# Side-chain swaps in an antibody Fv against Gar1

Target sequence: MLRRLGRALHISRNRRLILRIDPDSEAPMLGETVFDSNLNPVGVVEDIFGPVVSPYAAIRARAGDASASIGKPLYAMRGTGKSI

Starting Fv: VH: EVQLVESGGGLVQPGGSLRLSCAASGFTFSDHFLSWVRQAPGKGLEWVSVITLEGNGYYADSVKGRFTISRHNSKNTLYLQMNSLRAEDTAVYYCARMEDDQNVWGQGTTVTVSS VL: DIVMTQSPSFLSASVGDRVTITCRASQGIKRNLAWYQQKPGKAPKLLIYAASTLASGVPSRFSGSGSGTEFTLTISSLQPEDFATYYCQQGLDPLLATFGQGTKLEIK

Computed backbone of the complex, before any changes:
């Protein structure tokens, strides 16, 4: 099941795509697969950090350039993350 | 209130064509993936198609090459063009926004393919 | 192709009973499983997603469990309004969401 996470902000020095979780969206679990607006996989959730409401997520990008996602909405697949 | 309403169903002969519409309201239409799901009489649910925000369609093998999903974002409308219809396409057709935290279905429109 | 197989196909039970419906995936789908309820003449309603998370407004007598290839939907105390057909759905591939064949639950 897909759900909207928020918008991609920038890429970190370690080639992590940083996004801000929308205030009305639930934060993803670690290891959840992230997709772009065309259902192409972008990467997996590696870390969640920042505020309790509307946190940031760091995405470990798949091979290739994740910069095309900057400024665009991203989506997660529930049940692809690790349990716990 | 989030709402999806299908229309355009009817009786059609084998080999015929029909276009279904799904009118959406209560959400930002252009921000969501949208799907068609069908249910043959007395049968289970069968996924048919999904359309992306970019307008790319993906299809079940049973309808590839015959059905085309499309969207008109300024009209808040999803479409399913059905060509070369067969008796096994007879079903109730639902449009759906199948997202974990907001799963919304229309009430369906009935397509009957019969001689 | 991921085939979803439900059992039983048909179940008859009394109000107050505990009922269990099983869904098996032909390959591992982690926790990418949803359960739907469909009443006659109505669209399906989401009950559970991510194998065990209750959808908003769903009564707590519904619960889901499982991961990998085996999943269960449990109704702890069956109510008259629970007469329906129940479907599982996998969503591991967002381009190939597939449903189980359904389980029809009749109330005695």
């Amino acid at each position: 099941m897909l759900r909207r996470l928020g918008r991609a902000l920038h890429i970190s020095r370690n080639r992590r795509l940083i996004l801000r979780i929308d205030p009305d969206s639930e934060a993803p679990m670690l290891g959840e697969t992230v997709f772009d607006s065309n259902l192409n996989p972008v990467g997996v959730v590696e870390d969640i950090f920042g505020p309790v409401v509307s946190p940031y997520a760091a995405i470990r990008a798949r091979a290739g350039d994740a910069s095309a996602s900057i400024g665009k909405p991203l989506y997660a697949m529930r049940g692809t993350g690790k349990s716990i | 209130e989030v709402q999806l309403v299908e229309s355009g169903g009817g009786l059609v002969q084998p080999g015929g064509s029909l276009r279904l519409s799904c009118a959406a309201s209560g959400f930002t239409f252009s921000d969501h993936f949208l799907s068609w799901v069908r249910q043959a009489p007395g049968k289970g649910l069968e996924w048919v198609s999904v359309i992306t925000l970019e307008g790319n369609g993906y299809y079940a093998d049973s309808v590839k090459g015959r059905f085309t999903i499309s969207r008109h974002n300024s009209k808040n409308t999803l479409y399913l063009q059905m060509n070369s219809l067969r008796a096994e396409d007879t079903a109730v057709y639902y449009c759906a926004r199948m997202e974990d935290d907001q799963n919304v279905w229309g009430q369906g429109t009935t397509v009957t393919v019969s001689s | 192709d991921i085939v979803m197989t439900q059992s039983p196909s048909f179940l008859s039970a009394s109000v107050g009973d505990r009922v269990t419906i099983t869904c098996r995936a032909s390959q591992g789908i982690k926790r990418n499983l949803a359960w739907y309820q469909q009443k006659p003449g109505k669209a399906p309603k989401l009950l559970i997603y991510a194998a065990s998370t209750l959808a908003s407004g769903v009564p707590s007598r519904f619960s889901g469990s499982g991961s990998g290839t085996e999943f269960t939907l449990t109704i702890s105390s069956l109510q008259p309004e629970d007469f329906a057909t129940y479907y599982c759905q996998q969503g591991l591939d967002p381009l190939l969401a597939t449903f189980g064949q359904g389980t029809k639950l009749e109330i005695k």

The target is Gar1, an H/ACA RNA-protein complex protein from a Candidatus Bathyarchaeota archaeon. All complexes here are models, and all binding outcomes are predicted rather than measured. Numbering runs sequentially along each chain.

The site combines Gar1 strand residues, including Leu2, Arg4, Phe35, Tyr75 and Met77, with neighboring loops. The heavy chain meets the target's basic N-terminus and Ser37–Leu39 loop, while the light chain lies along its Met77–Thr80 stretch.

## Trial 1. Heavy V50F/M98Y/N103M

Heavy Val50 in CDR-H2 grazes target Leu39. In CDR-H3, Met98 and Asn103 just reach target Met1, and Met98 also brushes Leu2. Computed binding goes down sharply from the start, which remains the running best. No reliable pose emerges. The larger side chains may crowd the interface, but their effects cannot be separated.

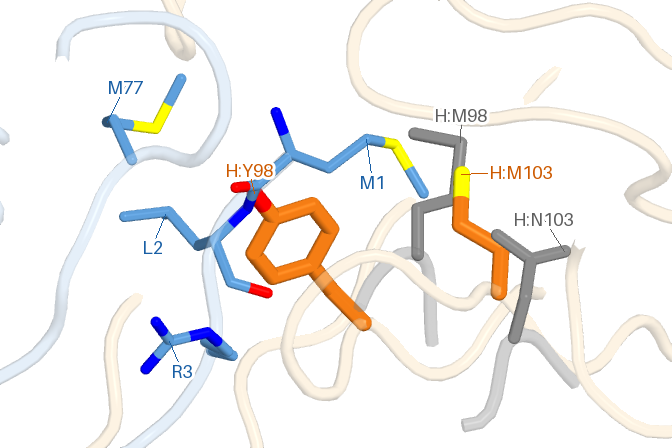
Heavy M98Y/N103M is overlaid on the earlier pose near target Met1, Leu2 and Met77, with old side chains gray, new ones orange and target residues blue. Only one of the repeated predictions is pictured each time, with dashes for its possible hydrogen bonds; the discussion ignores those that don't recur across predictions.

## Trial 2. Heavy F33Y/E99M

Heavy Phe33 in CDR-H1 nestles among target Leu2, Ser37, Leu39 and Tyr75, while heavy Glu99 skims Met1 and Leu2. The pair sends computed binding far down and is dropped. The complex is too uncertain to read. Burying a hydroxyl in this largely nonpolar patch could be costly, as could losing the glutamate's charge.

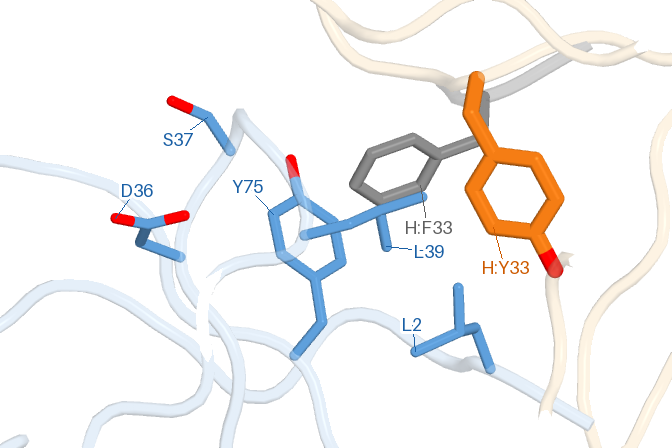
Heavy F33Y is overlaid on the earlier pose among target Leu2, Ser37, Leu39 and Tyr75.

## Trial 3. Heavy D31E, light R31K

Heavy Asp31 forms a salt bridge with target Arg4 and a backbone hydrogen bond to Tyr75. Light Arg31 rests on target Gly79, their backbones hydrogen-bonded. Computed binding holds about level, and the starting design stays. The salt bridge and hydrogen bonds persist, though the packing on Gly79 is lost. Both swaps conserve charge, and backbone bonds depend little on the side chain, which probably explains the tolerance.

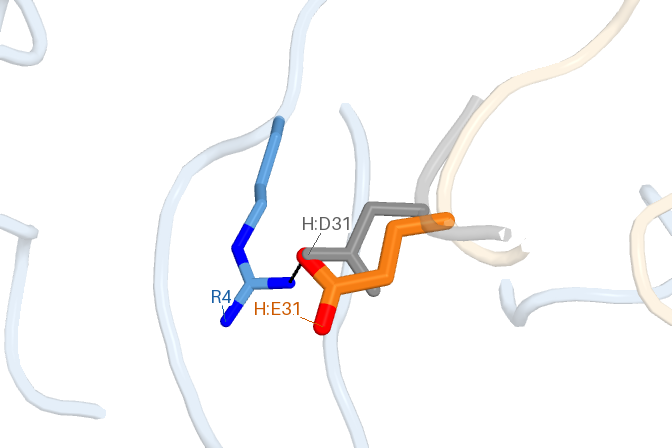
Heavy D31E is shown with target Arg4.

## Trial 4. Heavy E54Q, light K30T/G91I

Heavy Glu54 hydrogen-bonds to target Ser37 and leans on Asn38. Light Lys30 meets target Thr80, and light Gly91 faintly contacts Met1 and Met77. Computed binding goes down steeply, so none is kept. The Fv has no dependable placement. Isoleucine may not fit where glycine sat in CDR-L3, although the other swaps also remove charges at the interface.

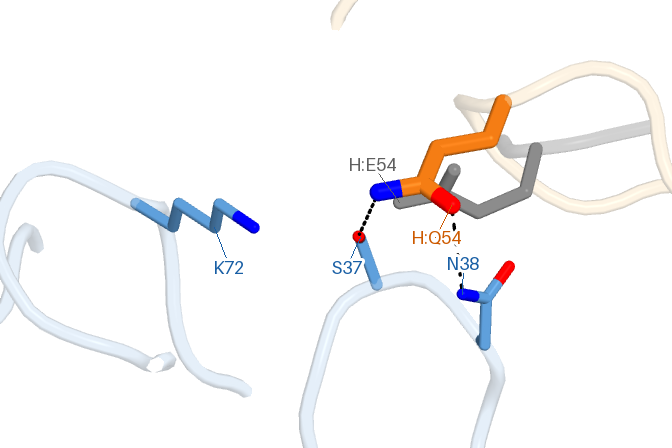
Heavy E54Q appears beside target Ser37, Asn38 and Lys72.

## Trial 5. Heavy L53V, light R31I/P94N

Heavy Leu53 pairs backbones with target Ser37 and touches Tyr75, while light Arg31 pairs with Gly79. Light Pro94 in CDR-L3 sits against target Leu2, Phe35 and Met77. The set takes computed binding far below the running best. New contacts cannot be assigned. One plausible cost is trading a rigid, nonpolar proline for a polar amide on a hydrophobic surface.

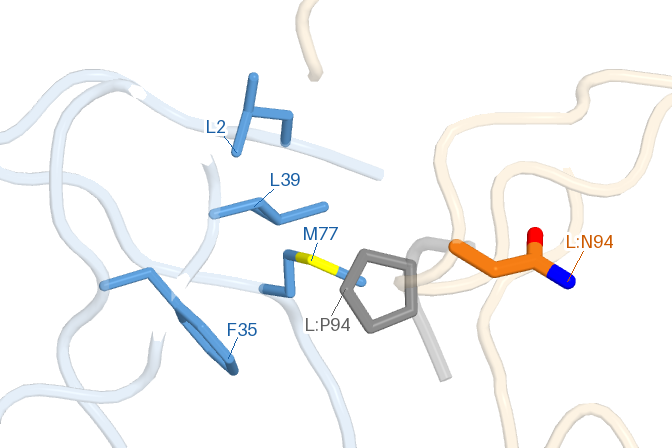
Light P94N is shown with target Leu2, Phe35, Leu39 and Met77.

## Trial 6. Light N32R

Light Asn32 in CDR-L1 lies against target Gly79. This swap alone drives computed binding down heavily and is discarded. Without a trustworthy pose, the reason is an inference: arginine may be too long for this close approach, and it brings positive charge near target Arg78.

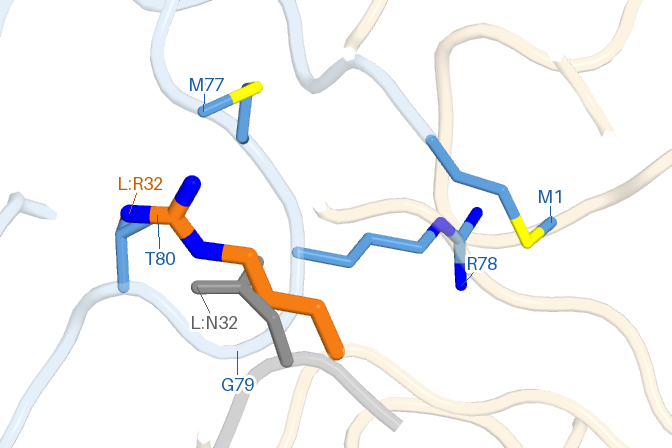
Light N32R appears with target Met77, Arg78, Gly79 and Thr80.

## Trial 7. Heavy D31E/F33W/N56F

Heavy Asp31 pairs with target Arg4, heavy Phe33 occupies the patch around Leu39 and Tyr75, and heavy Asn56 hydrogen-bonds to Asn38. Computed binding goes down by a wide margin, leaving the running best unchanged. The pose is unresolved. Since D31E is tolerated in trial 3, suspicion falls on tryptophan's bulk or phenylalanine's lack of a hydrogen-bonding group.

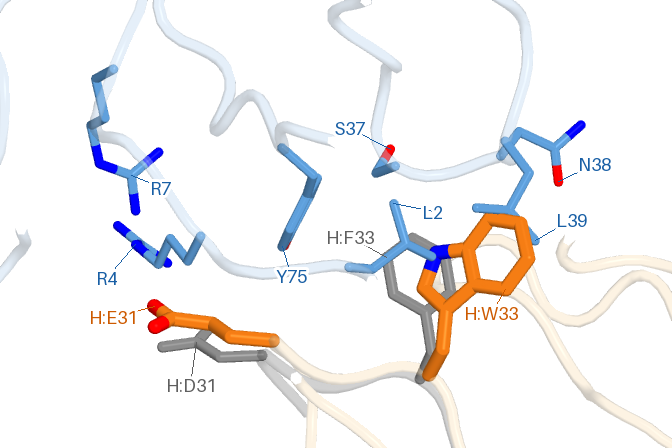
Heavy D31E/F33W is overlaid on the earlier pose near target Leu2, Arg4, Leu39 and Tyr75.

## Trial 8. Heavy T52N/D101E, light R31K

Heavy Thr52 in CDR-H2 hydrogen-bonds to target Asn38 and touches Leu39. Heavy Asp101 has no lasting target contact, and light Arg31 meets target Gly79. Computed binding goes far down, and the swaps are set aside. No clear binding mode forms. R31K is tolerated in trial 3, pointing toward the heavy swaps; asparagine may have an unsuitable shape at position 52.

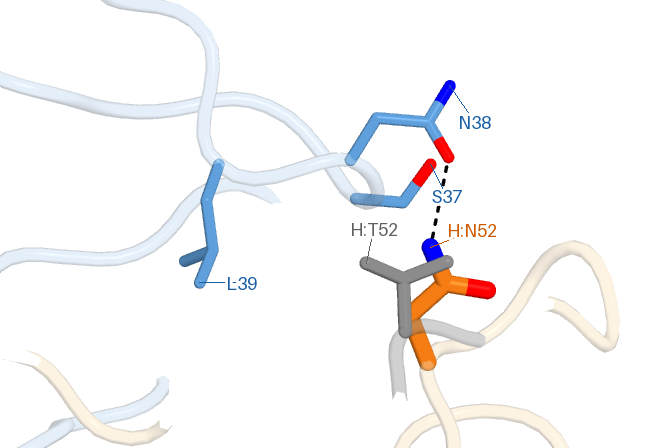
Heavy T52N is shown with target Ser37, Asn38 and Leu39.

## Trial 9. Heavy T52S/D101G

The same heavy positions change: Thr52, against target Asn38 and Leu39, and Asp101, without a steady partner. Computed binding goes up, making this the running best. Ser52 keeps the Asn38 hydrogen bond but releases Leu39, which heavy Tyr58 now leans on. Gly101 makes no stable contact, yet neighboring heavy Asp100 gains a salt bridge to target Arg3. Smaller residues may let both loops settle, though neither swap is tested alone.

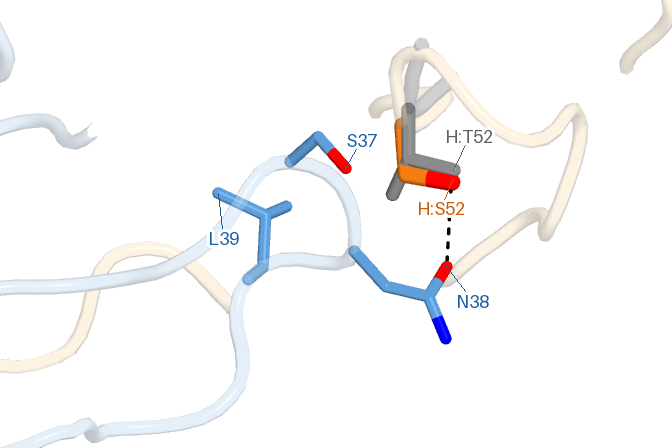
Heavy T52S is shown with target Ser37, Asn38 and Leu39.

## Trial 10. Heavy L53I/D100Y, light P94F

Heavy Leu53 contacts target Ser37 and Tyr75, heavy Asp100 forms salt bridges with Arg3 and Arg78, and light Pro94 rests on Phe35 and Met77. Against the new running best, computed binding goes down sharply, and nothing carries forward. The model offers no credible pose. Lost charge pairing may combine with poor fit of the phenylalanine or the branched isoleucine.

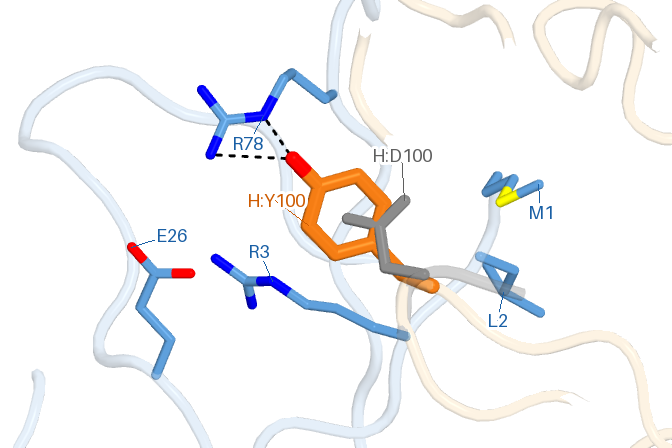
Heavy D100Y appears among target Met1, Leu2, Arg3 and Arg78.

## Trial 11. Heavy D100I

Besides bridging target Arg3 and Arg78, heavy Asp100 in CDR-H3 touches Met1 and pairs backbones with Leu2. Computed binding goes down, so aspartate stays. Isoleucine preserves the packing and the backbone bond but loses the salt bridges. This suggests that the negative charge itself matters, consistent with trial 10.

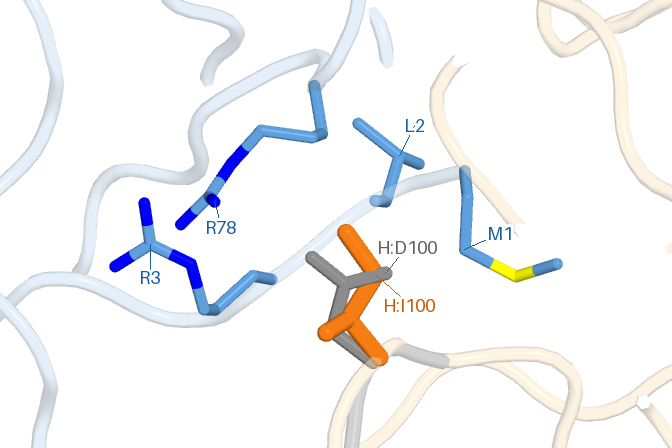
Heavy D100I appears among target Met1, Leu2, Arg3 and Arg78.

## Trial 12. Light L95K

Light Leu95 in CDR-L3 lies against target Leu39. With lysine, computed binding goes up, and the swap joins the running best. Lys95 still touches Leu39 and adds a hydrogen bond to target Asn40. Elsewhere, light Pro94 regains target Leu2 while heavy Leu53 loses Tyr75. Lysine's hydrocarbon stem probably stands in for leucine while its amine reaches a polar partner.

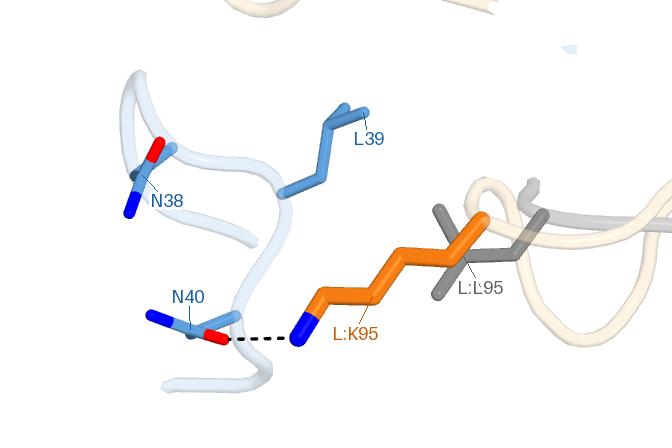
Light L95K is shown with target Asn38, Leu39 and Asn40.

## Trial 13. Heavy F33K/S52N/Y58S

Heavy Phe33 covers target Leu2, Ser37, Leu39 and Tyr75, and heavy Ser52 hydrogen-bonds to Asn38. Heavy Tyr58 bonds to the Asn38 backbone and flanks Leu39. Computed binding goes down severely, and the running best stands. Contacts cannot be read with confidence. Placing a charge in the nonpolar patch while removing aromatic rings is a likely cost, and Asn52 may add to it.

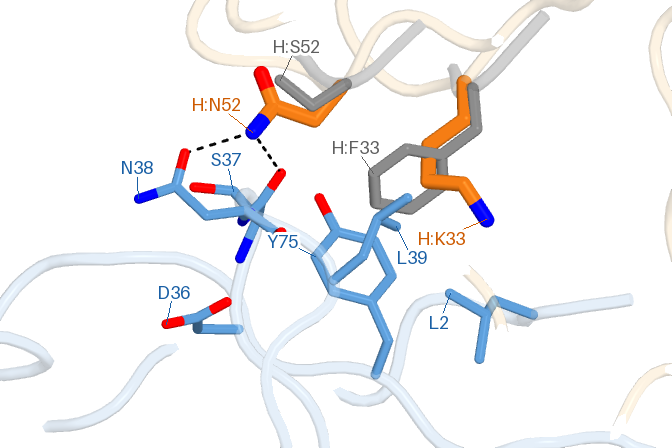
Heavy F33K/S52N appears with target Leu2, Ser37, Asn38, Leu39 and Tyr75.

## Trial 14. Heavy S52E/Y58T

Heavy Ser52 and Tyr58 both hydrogen-bond to target Asn38, with the tyrosine also against Leu39. The pair pushes computed binding far down and is not retained. The pose is again uncertain. Glutamate may be too large for position 52, and threonine too short to replace tyrosine.

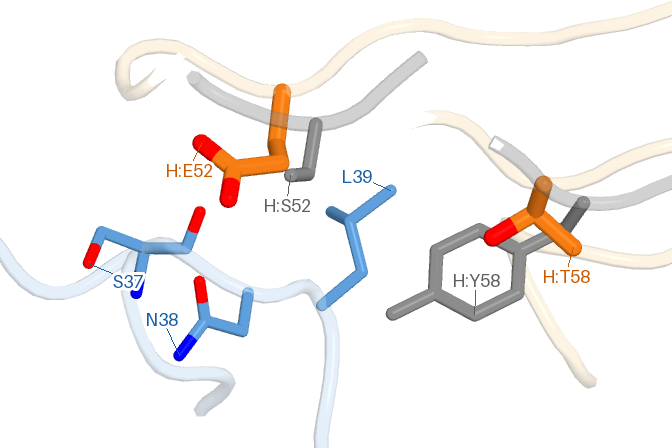
Heavy S52E/Y58T is shown with target Ser37, Asn38 and Leu39.

## Trial 15. Heavy L34M, light N32V/A97L

In the running best, light Asn32 touches target Met77, while heavy Leu34 and light Ala97 have no persistent target contact. Computed binding goes up, and all three swaps are kept. Val32 meets both Met77 and Gly79, so a compact nonpolar group may suit the space that seems to exclude arginine. Heavy Met34 and light Leu97 stay off the target, so contacts cannot explain any share they have in the gain.

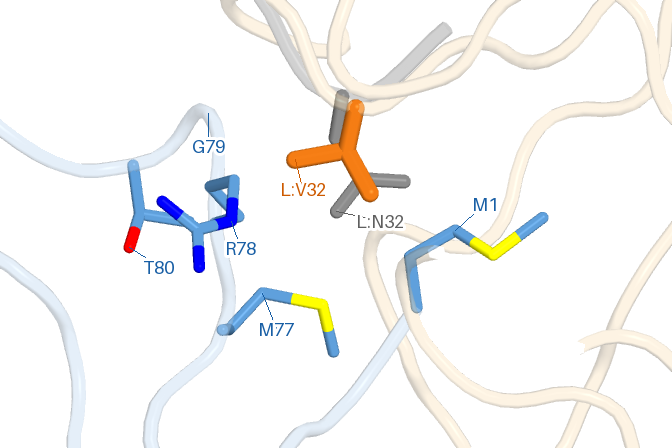
Light N32V appears with target Met77, Arg78, Gly79 and Thr80.

## The resulting design

The overall best carries heavy L34M/T52S/D101G and light N32V/L95K/A97L, and its computed binding is far above that of the start.

Final Fv: VH: EVQLVESGGGLVQPGGSLRLSCAASGFTFSDHFMSWVRQAPGKGLEWVSVISLEGNGYYADSVKGRFTISRHNSKNTLYLQMNSLRAEDTAVYYCARMEDGQNVWGQGTTVTVSS VL: DIVMTQSPSFLSASVGDRVTITCRASQGIKRVLAWYQQKPGKAPKLLIYAASTLASGVPSRFSGSGSGTEFTLTISSLQPEDFATYYCQQGLDPKLLTFGQGTKLEIK

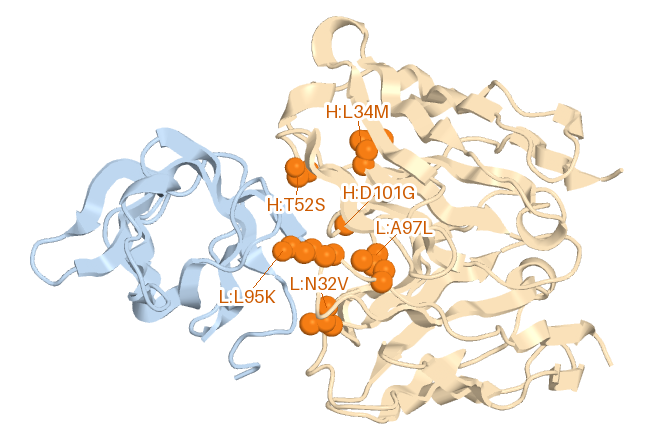
The whole final complex shows Gar1 in pale blue and the Fv in pale orange, with side chains changed from the start as orange spheres.

## What Gar1 wants from a binder

The predictions favor acids facing the target's arginines: Asp at heavy 100 for Arg3 and Arg78, and Asp or Glu at heavy 31 for Arg4. They also favor keeping heavy Phe33 and light Pro94 on the hydrophobic surface of target Leu2, Phe35, Leu39, Tyr75 and Met77, although both positions are only tested in combined swaps.

Along the target's Ser37–Asn40 loop, the favored pattern mixes packing with hydrogen bonds: a small hydroxyl residue at heavy 52, supported by heavy Leu53, Glu54, Asn56 and Tyr58, and lysine at light 95. Near target Gly79, the models favor a backbone bond from light 31 and a compact side chain at light 32.

The clearest predicted liabilities are arginine at light 32 and loss of the acid at heavy 100. Combined swaps also argue, less firmly, against added bulk or polarity at heavy 33, longer side chains at heavy 52, and large residues where the binder only skims the target.